Side-chain changes in a minibinder against a DUF2922 protein

The starting design is a 93-residue minibinder that lays two helices and a strand against its target, a DUF2922 domain-containing protein from Selenomonadaceae. All structures and binding changes described here are computed predictions, not experimental observations.

Target sequence: MSTKKQLRMTMTMSSGKEMTMSLADPKDGLTKAEVTTCLQNVIDKKAIVAGEAYPVSIKDIAIQTVDTEKLS

Starting design: LERIAFIIAAVGAALALYPPGLEAVANQFIDIARELVETGDKRAIRKFRRLARKYRKEARRALRAFSLDSPDEKLSPEELVEEFEEIVEEEDQ

Structure prediction before any mutation:
């Protein structure tokens, strides 16, 4: 048996398009507030640019916990 | 150049969210990415390599868990790790 978490983050770009980031197995105890702080830091610093578009706001943050049992 | 800044920022975001206790390191990577985007100065890439070599294992592990999908760009964890390793392994000339 294994338990997996996936963090999914969607940001709105300056172009109006969306960018989604996904992270498997985020650190234990990660909260929406911590993710929001990280993403806002990226937005504030314009550290990510896709072409000429850059993220301007956070659209969605989701944490999904999945229990998986592999059959082998 | 913009691709490299993108990879650096992805390392920073992944380190902020994946392992415990590396938030300060993650902020340094994000600052380096901002510097590269703002200035276009390849000295920012050297700063990245120095920091990345120090935290190479942590960065690799974080990037293996990370992916990015936008209308113009999609990067899988494997592509992110490959690009990261290529930048880190390139010698300064």
């Amino acid at each position: 048996m294994s338990t997996k978490k996936q963090l999914r983050m969607t940001m709105t770009m300056s172009s109006g398009k969306e960018m989604t980031m996904s992270l498997a197995d985020p650190k234990d105890g990660l909260t929406k507030a911590e993710v929001t702080t990280c993403l806002q830091n990226v937005i504030d610093k314009k550290a990510i640019v896709a072409g000429e578009a850059y993220p301007v706001s956070i659209k969605d943050i989701a944490i999904q916990t999945v229990d998986t049992e592999k059959l082998s | 150049l913009e691709r490299i800044a993108f990879i650096i920022a992805a390392v920073g975001a992944a380190l902020a969210l994946y392992p415990p206790g590396l938030e300060a390191v993650a902020n340094q990577f994000i600052d380096i990415a901002r510097e590269l985007v703002e200035t276009g100065d390849k000295r920012a890439i050297r700063k990245f390599r120095r920091l990345a070599r120090k935290y190479r294992k942590e960065a690799r592990r974080a990037l293996r868990a990370f992916s990015l999908d936008s209308p113009d760009e999609k990067l899988s964890p494997e592509e992110l790790v490959e690009e990261f390793e290529e930048i880190v392994e390139e010698e300064d000339q």

On the binder's first helix, Phe6 and Ala9 rest on target Ile48, while Leu17 sits among target Met9, Leu30, Val35 and Cys38. The second helix passes over target Lys45, which forms a salt bridge with binder Asp31. The binder's first strand pairs with the target's backbone at Thr20 and Ser22, laying Phe66 and Leu68 over target Met19, Met21 and Leu23. Each mutant is made from, and compared with, the best design so far, called the incumbent.

The first mutant combines Ala62→Met, Ala65→Met and Ser67→Leu. Ala62 grazes target Leu23, while Ala65 and Ser67 form backbone hydrogen bonds with target Ala24 and Ser22, respectively. The predicted verdict is that this variant destabilizes binding, and it is set aside. No reliable bound structure emerges. The added bulk may crowd the strand pairing, but no single mutation can be blamed.

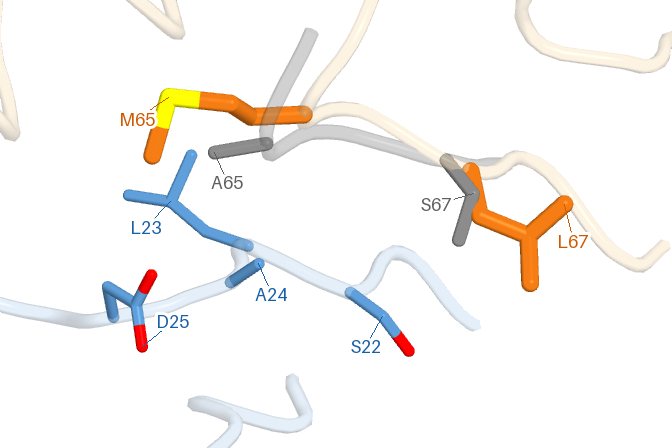
Ala65→Met and Ser67→Leu beside target Ser22 to Asp25, with old side chains in gray, new ones in orange and target residues in blue. Dashes in these pictures mark polar contacts in a single prediction; the discussion ignores those that don't recur across predictions.

Next come Glu23→Met, Arg34→Met and Ala65→Lys. Glu23 forms a salt bridge with target Lys27, Arg34 leans on target Lys45, and Ala65 lies against target Ala24. Swapping in these residues is expected to leave an equally good binder, so the incumbent stays. Met23 gives up its salt bridge, Met34 still touches Lys45, and Lys65 gains a salt bridge to target Asp25. The loss and gain may cancel.

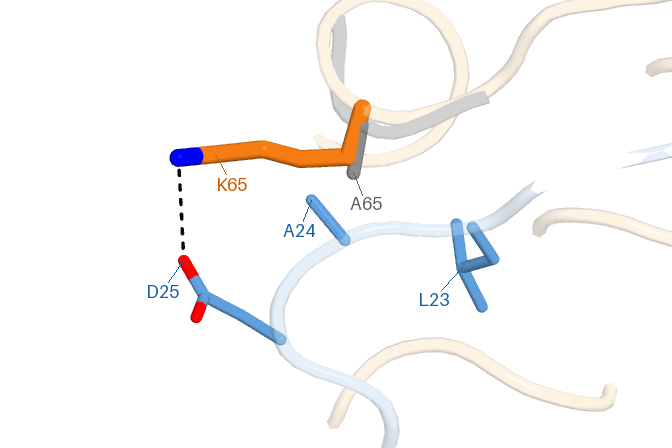
Ala65→Lys beside target Leu23, Ala24 and Asp25.

Another mutant carries Val37→Gln, Ala65→Gly and Ser67→Thr. Val37 touches target Val49, and the other two pair with the target's strand. The calculations indicate that the set is neutral toward complex formation, and it is not kept. Gln37 still reaches Val49, and although Gly65 loses the packing against target Ala24, the backbone hydrogen bonds persist. Those bonds need no particular side chain, which probably explains the tolerance.

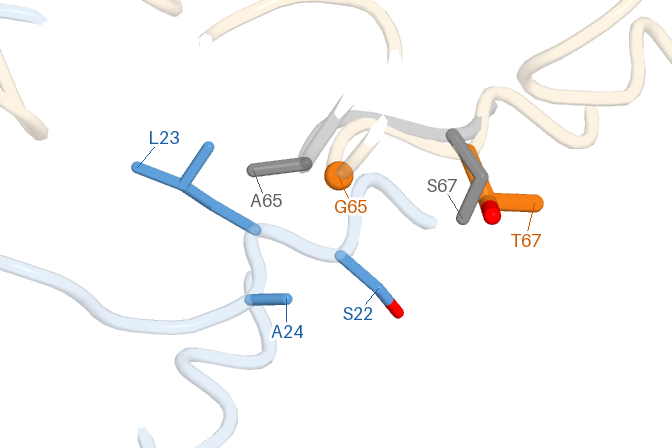
Ala65→Gly and Ser67→Thr opposite target Ser22, Leu23 and Ala24.

Phe66→Tyr adds a hydroxyl to the ring lying on target Met21 and Leu23. With tyrosine in place, predicted binding falls, so Phe66 remains. The mutant cannot be placed on the target with confidence. A plausible reason is that the hydroxyl finds neither room nor a hydrogen-bond partner in these nonpolar surroundings.

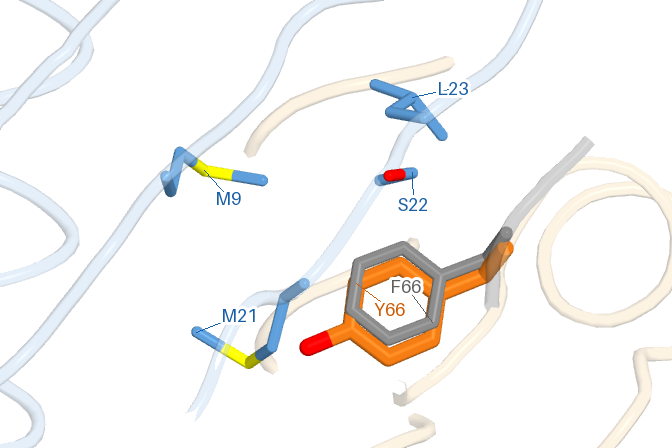
Phe66→Tyr among target Met9, Met21, Ser22 and Leu23.

Glu2→Ser, Arg34→Glu and Ala65→Asn are tried together. Glu2 only brushes target Gly51, Arg34 rests on target Lys45, and Ala65 meets target Ala24. Assuming the binder acquires all three, the complex is predicted to be more stable, and this mutant becomes the incumbent. Ser2 has no lasting contact, while Glu34 and Asn65 keep their predecessors' partners. Elsewhere, binder Pro19 settles against target Pro26 and Lys27, and binder Ala16 eases off target Cys38. Replacing a positive charge with a negative one beside Lys45 could help, but that mutation is not tested alone.

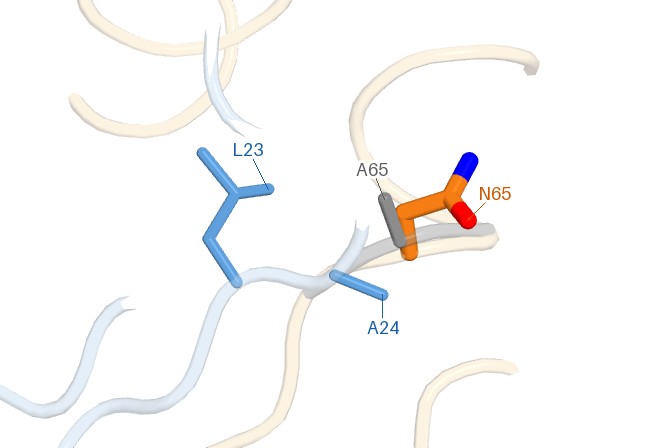
Ala65→Asn beside target Leu23 and Ala24.

Leu17→Pro alters a residue that now nestles among target Leu7, Met9, Leu30, Val35 and Cys38 and shares a backbone hydrogen bond with target Lys27. The computed verdict is destabilizing for binding, and leucine is retained. There is no trustworthy complex to inspect, but proline reaches less far than leucine and lacks a backbone NH, so it probably underfills the pocket and distorts the end of the helix.

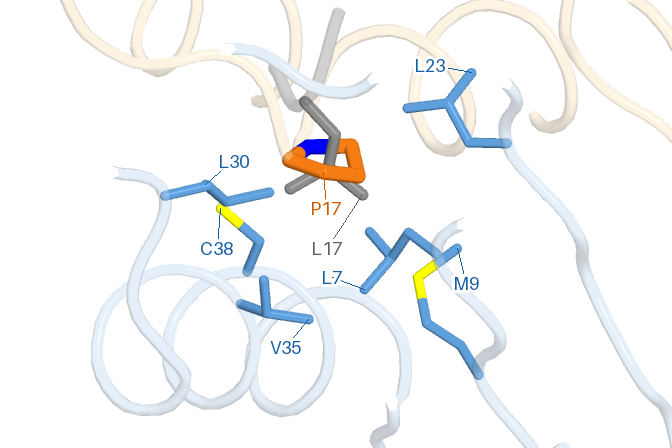
Leu17→Pro among target Leu7, Met9, Leu23, Leu30, Val35 and Cys38.

Ala5→Ile enlarges a first-helix residue that scarcely reaches target Ala47. Swapping in isoleucine leaves predicted affinity about the same, and the incumbent stands. Ile5 makes the same marginal contact, while other contacts come and go around the interface. The extra carbons apparently find little target surface to cover.

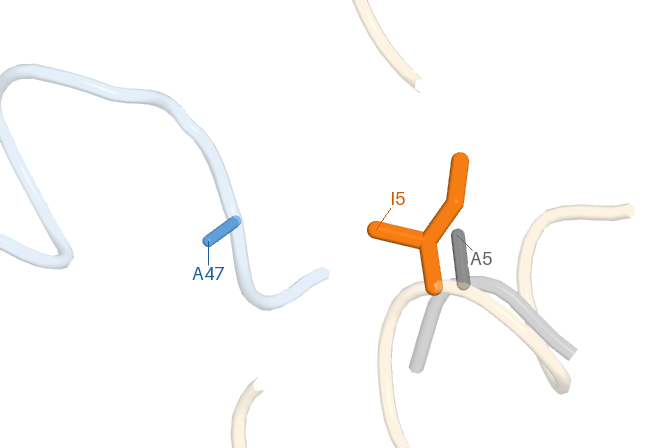
Ala5→Ile near target Ala47.

Pro20→Gly makes a rigid binder loop residue flexible at a point of slight contact with target Lys27. The calculations indicate no real effect on complex formation, so proline stays. Gly20 has no persistent partner, though binder Ala16 gains a backbone hydrogen bond to Lys27. The proline ring seems to contribute little to the interface.

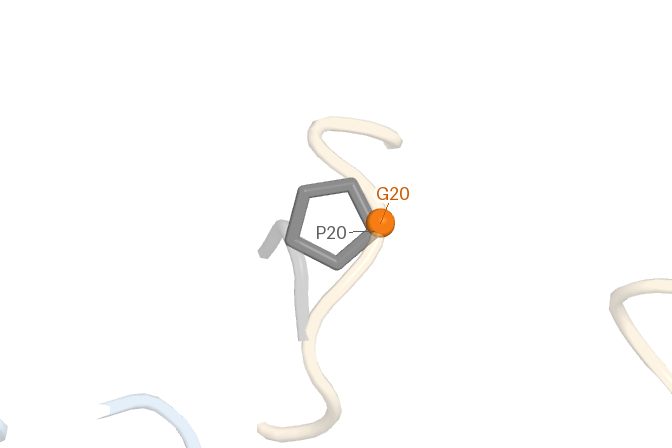
Pro20→Gly, with no target residue close enough to be drawn.

Ala16→Val adds a branched side chain where alanine lightly touches target Lys27 and Cys38. With valine in place, modelled binding stays level, and the mutation is dropped. Val16 presses on Cys38 and hydrogen-bonds to Lys27 through its backbone, but binder Pro19 lets go of target Pro26 and Lys27. This looks like an exchange of contacts with no net benefit.

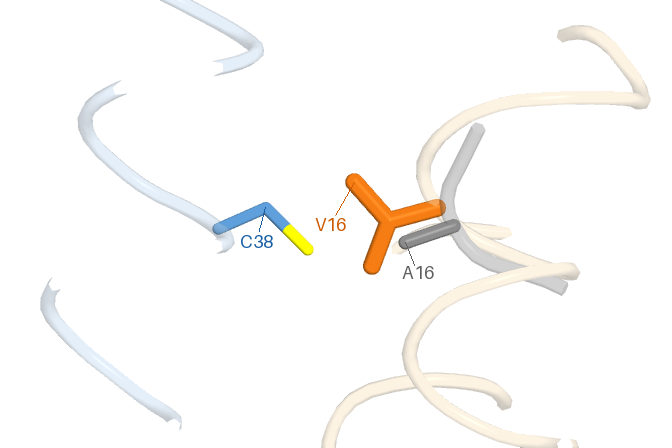
Ala16→Val beside target Cys38.

One helical turn away, Ala13→Ile replaces another alanine that just reaches target Cys38. If the binder acquires this isoleucine, the complex is expected to be more stable, and the mutant takes over as incumbent. Ile13 fits against target Met21, Cys38 and Val42, and binder Val37 makes contact with target Val49. The likely reason is that isoleucine fills a hydrophobic gap between the target's strand and helix. The same substitution at position 5 found no such surface.

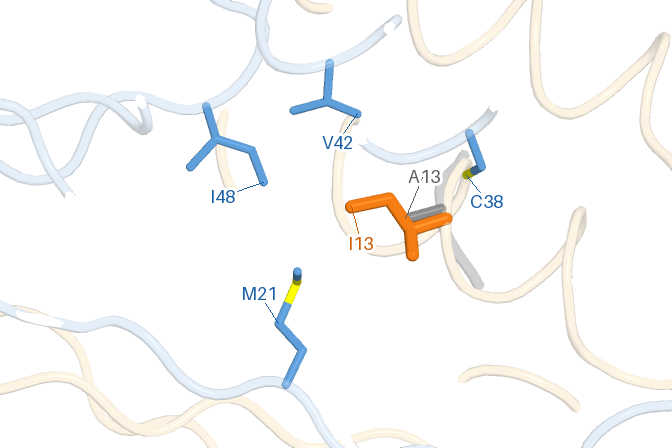
Ala13→Ile among target Met21, Cys38, Val42 and Ile48.

The next mutant joins Leu17→Phe, Glu34→Gln and Glu73→Asp. Leu17 contacts target Met9, Leu30 and Val35, Glu34 lies on target Lys45, and Glu73 has no regular partner on the target. The predicted verdict is neutral for binding, and none is carried forward. Phe17 keeps the leucine's contacts and adds target Leu7 and Cys38, Gln34 stays on Lys45, and Asp73 remains unengaged. Binder Ile13 trades target Cys38 for Met9, and binder Ala9 loses target Ala47. The pocket appears to accept a ring, although opposing effects could be hidden within the set.

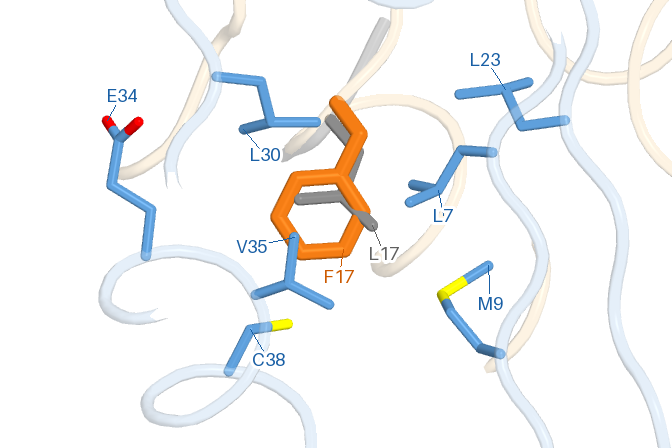
Leu17→Phe with target residues including Leu7, Met9, Leu30, Val35 and Cys38.

Phe6→Lys exchanges an aromatic ring resting on target Ile48 for a flexible, charged chain. Swapping in lysine is predicted to make a stronger binder, which becomes the incumbent. Lys6 touches both Ile48 and target Ala50. Binder Ser2 now meets target Val49 and binder Pro71 reaches target Met13 and Glu18, while binder Ala9 and Ile13 lose touch with target Ala47 and Met21, respectively. Lysine's methylene groups can cover nonpolar surface while its charge stays in water, and the slimmer chain may let its neighbours settle. The mixed contact changes do not establish the cause.

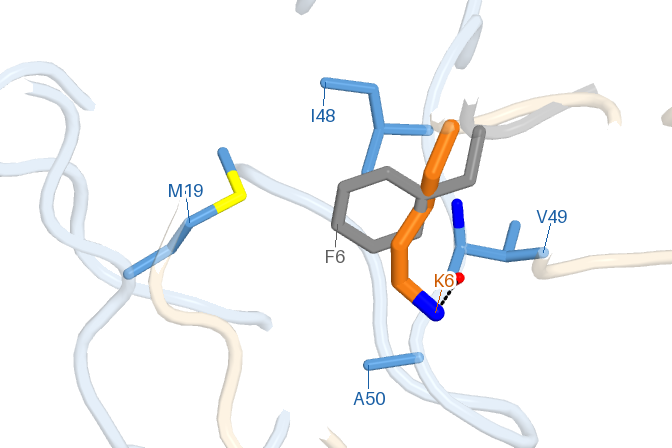
Phe6→Lys near target Met19, Ile48, Val49 and Ala50.

Ala16→Trp, Ser67→Leu and Pro71→His arrive together. Ala16 skims target Lys27 and Cys38, Ser67 pairs with target Ser22, and Pro71 lies against target Met13, Lys17 and Glu18. The calculations indicate that the combination neither favors nor disfavors the complex, leaving the incumbent unchanged. Trp16 covers target Thr37 and Cys38, Leu67 preserves the backbone pairing, and His71 hydrogen-bonds to Lys17 but loses proline's other partners. Binder Asp72 also loses a hydrogen bond to target Gly51, so gains and losses may balance. Since Leu67 is accommodated here, it is less likely to be the sole cause of the first mutant's result.

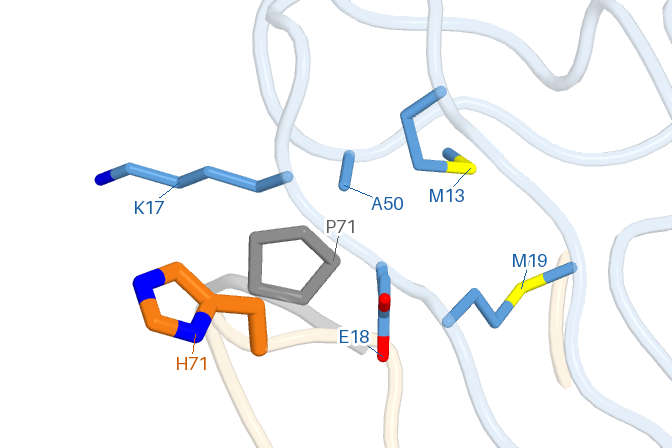
Pro71→His near target Met13, Lys17, Glu18, Met19 and Ala50.

Asp69→Glu lengthens a strand residue whose backbone pairs with target Thr20. With glutamate in place, computed binding holds level, so aspartate is kept. The pairing survives, with some reshuffling of contacts elsewhere. Conserving both the charge and the backbone interaction presumably leaves little to change.

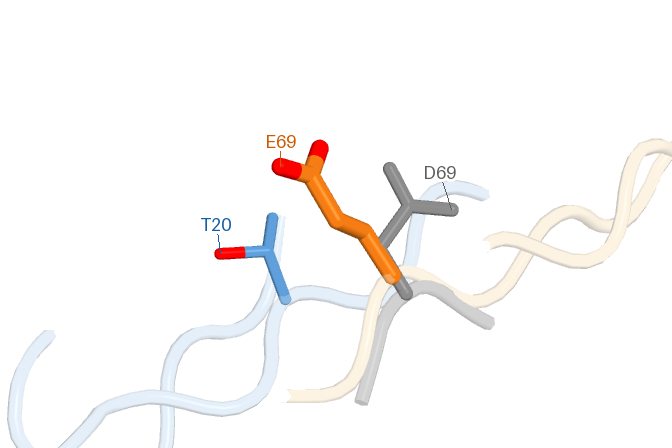
Asp69→Glu opposite target Thr20.

Ile13→Phe puts a ring where isoleucine now contacts target Cys38 and Val42. Assuming the binder takes on this ring, the complex is predicted to be less stable, and Ile13 stays. Phe13 itself touches more of the target, adding Met21 and Leu39, but binder Leu17 loses target Val35 and Cys38. The ring may overfill the site and lever its neighbour partly out of the adjacent pocket. Alanine thus seems too small here and phenylalanine too large.

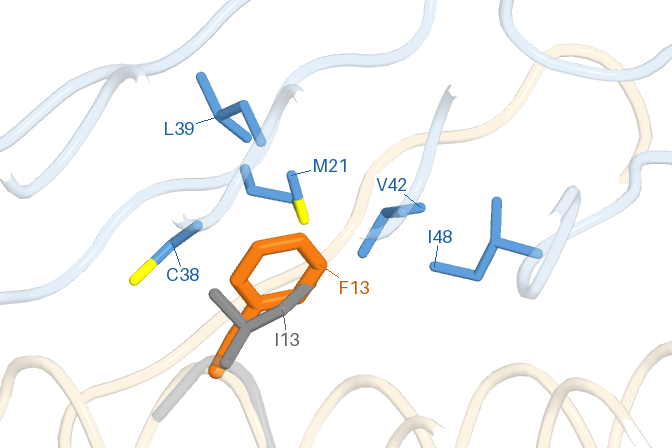
Ile13→Phe among target Met21, Cys38, Leu39, Val42 and Ile48.

Glu38→Lys reverses a charge on the binder's second helix, in glancing contact with target Lys45. The modelled verdict is neutral for binding, and the incumbent holds. Lys38 is just as loosely engaged, and binder Ser2 slips off target Val49. Position 38 is probably too peripheral for its charge to matter much.

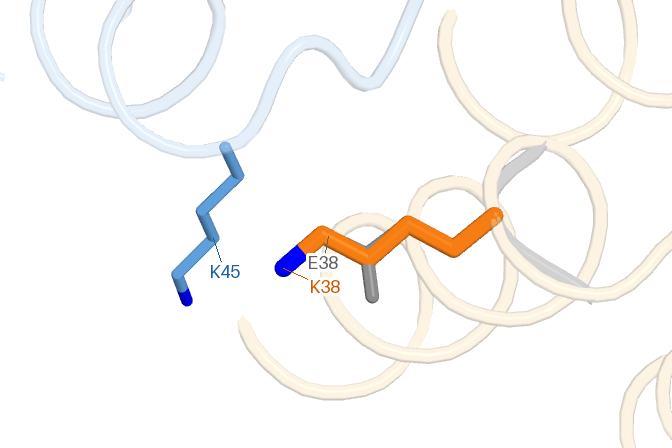
Glu38→Lys near target Lys45.

Val37→Gln, Leu68→Phe and Ser70→Trp enlarge three interface residues. Val37 rests on target Val49, Leu68 on target Met19 and Met21, and Ser70 on Met19. Swapping them in is expected to leave a weaker binder, so they are not adopted. Each new residue extends its reach on the target: Gln37 hydrogen-bonds to the backbone of Ala47, Phe68 adds Ile48, and Trp70 adds Met13, Ile48 and Ala50. However, binder Asp72 loses its hold on target Ala50 and Gly51, and binder Ser2 leaves Val49. Gln37 appeared earlier in a neutral mutant, which casts suspicion on crowding by the two rings, though neither is tested alone.

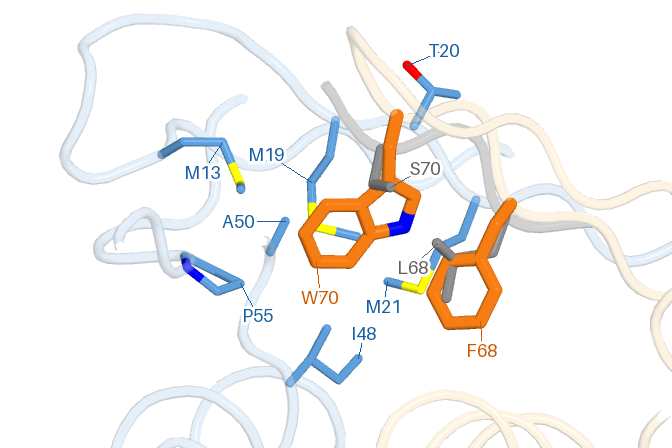
Leu68→Phe and Ser70→Trp with target residues including Met13, Met19, Met21, Ile48 and Ala50.

The best design of the series carries Glu2→Ser, Phe6→Lys, Ala13→Ile, Arg34→Glu and Ala65→Asn. It is predicted to bind far better than the starting design, and its interface is modelled with confidence.

Final design: LSRIAKIIAAVGIALALYPPGLEAVANQFIDIAEELVETGDKRAIRKFRRLARKYRKEARRALRNFSLDSPDEKLSPEELVEEFEEIVEEEDQ

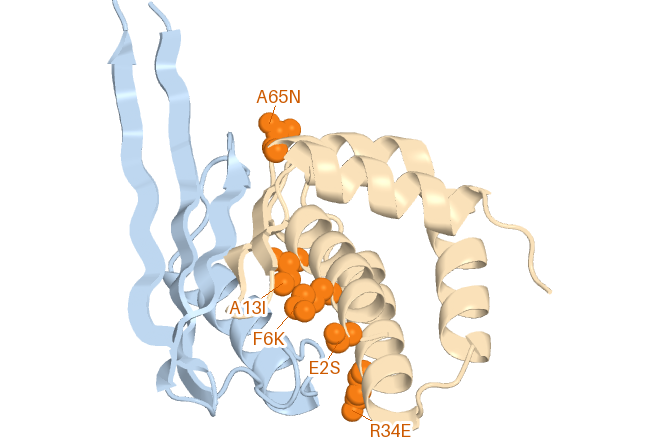
The whole final complex, with the target in pale blue, the binder in pale orange and the side chains that differ from the start as orange spheres.

Against this target, the predictions favor a hydrophobic core of closely fitted side chains. Binder position 13 does best with medium-sized isoleucine against target Cys38 and Val42. Position 17 suits leucine, and apparently phenylalanine, in the pocket lined by target Met9, Leu30 and Val35, while position 66 prefers phenylalanine to tyrosine over target Met21 and Leu23. Alongside this core, binder positions 65, 67 and 69 pair with the target's strand through their backbones and accept some variety of side chain.

At the rim, the predictions favor lysine over phenylalanine at binder position 6, beside target Ile48 and Ala50. They also favor binder Ser2, Glu34 and Asn65 as a group, with Glu34 joining binder Asp31 next to target Lys45. The binder changes to avoid are proline at 17, tyrosine at 66, phenylalanine at 13, and the bulky combinations of Met62, Met65 and Leu67 or of Gln37, Phe68 and Trp70. Added bulk appears to help predicted binding where it fills a gap, and to hurt where it displaces well-seated neighbours.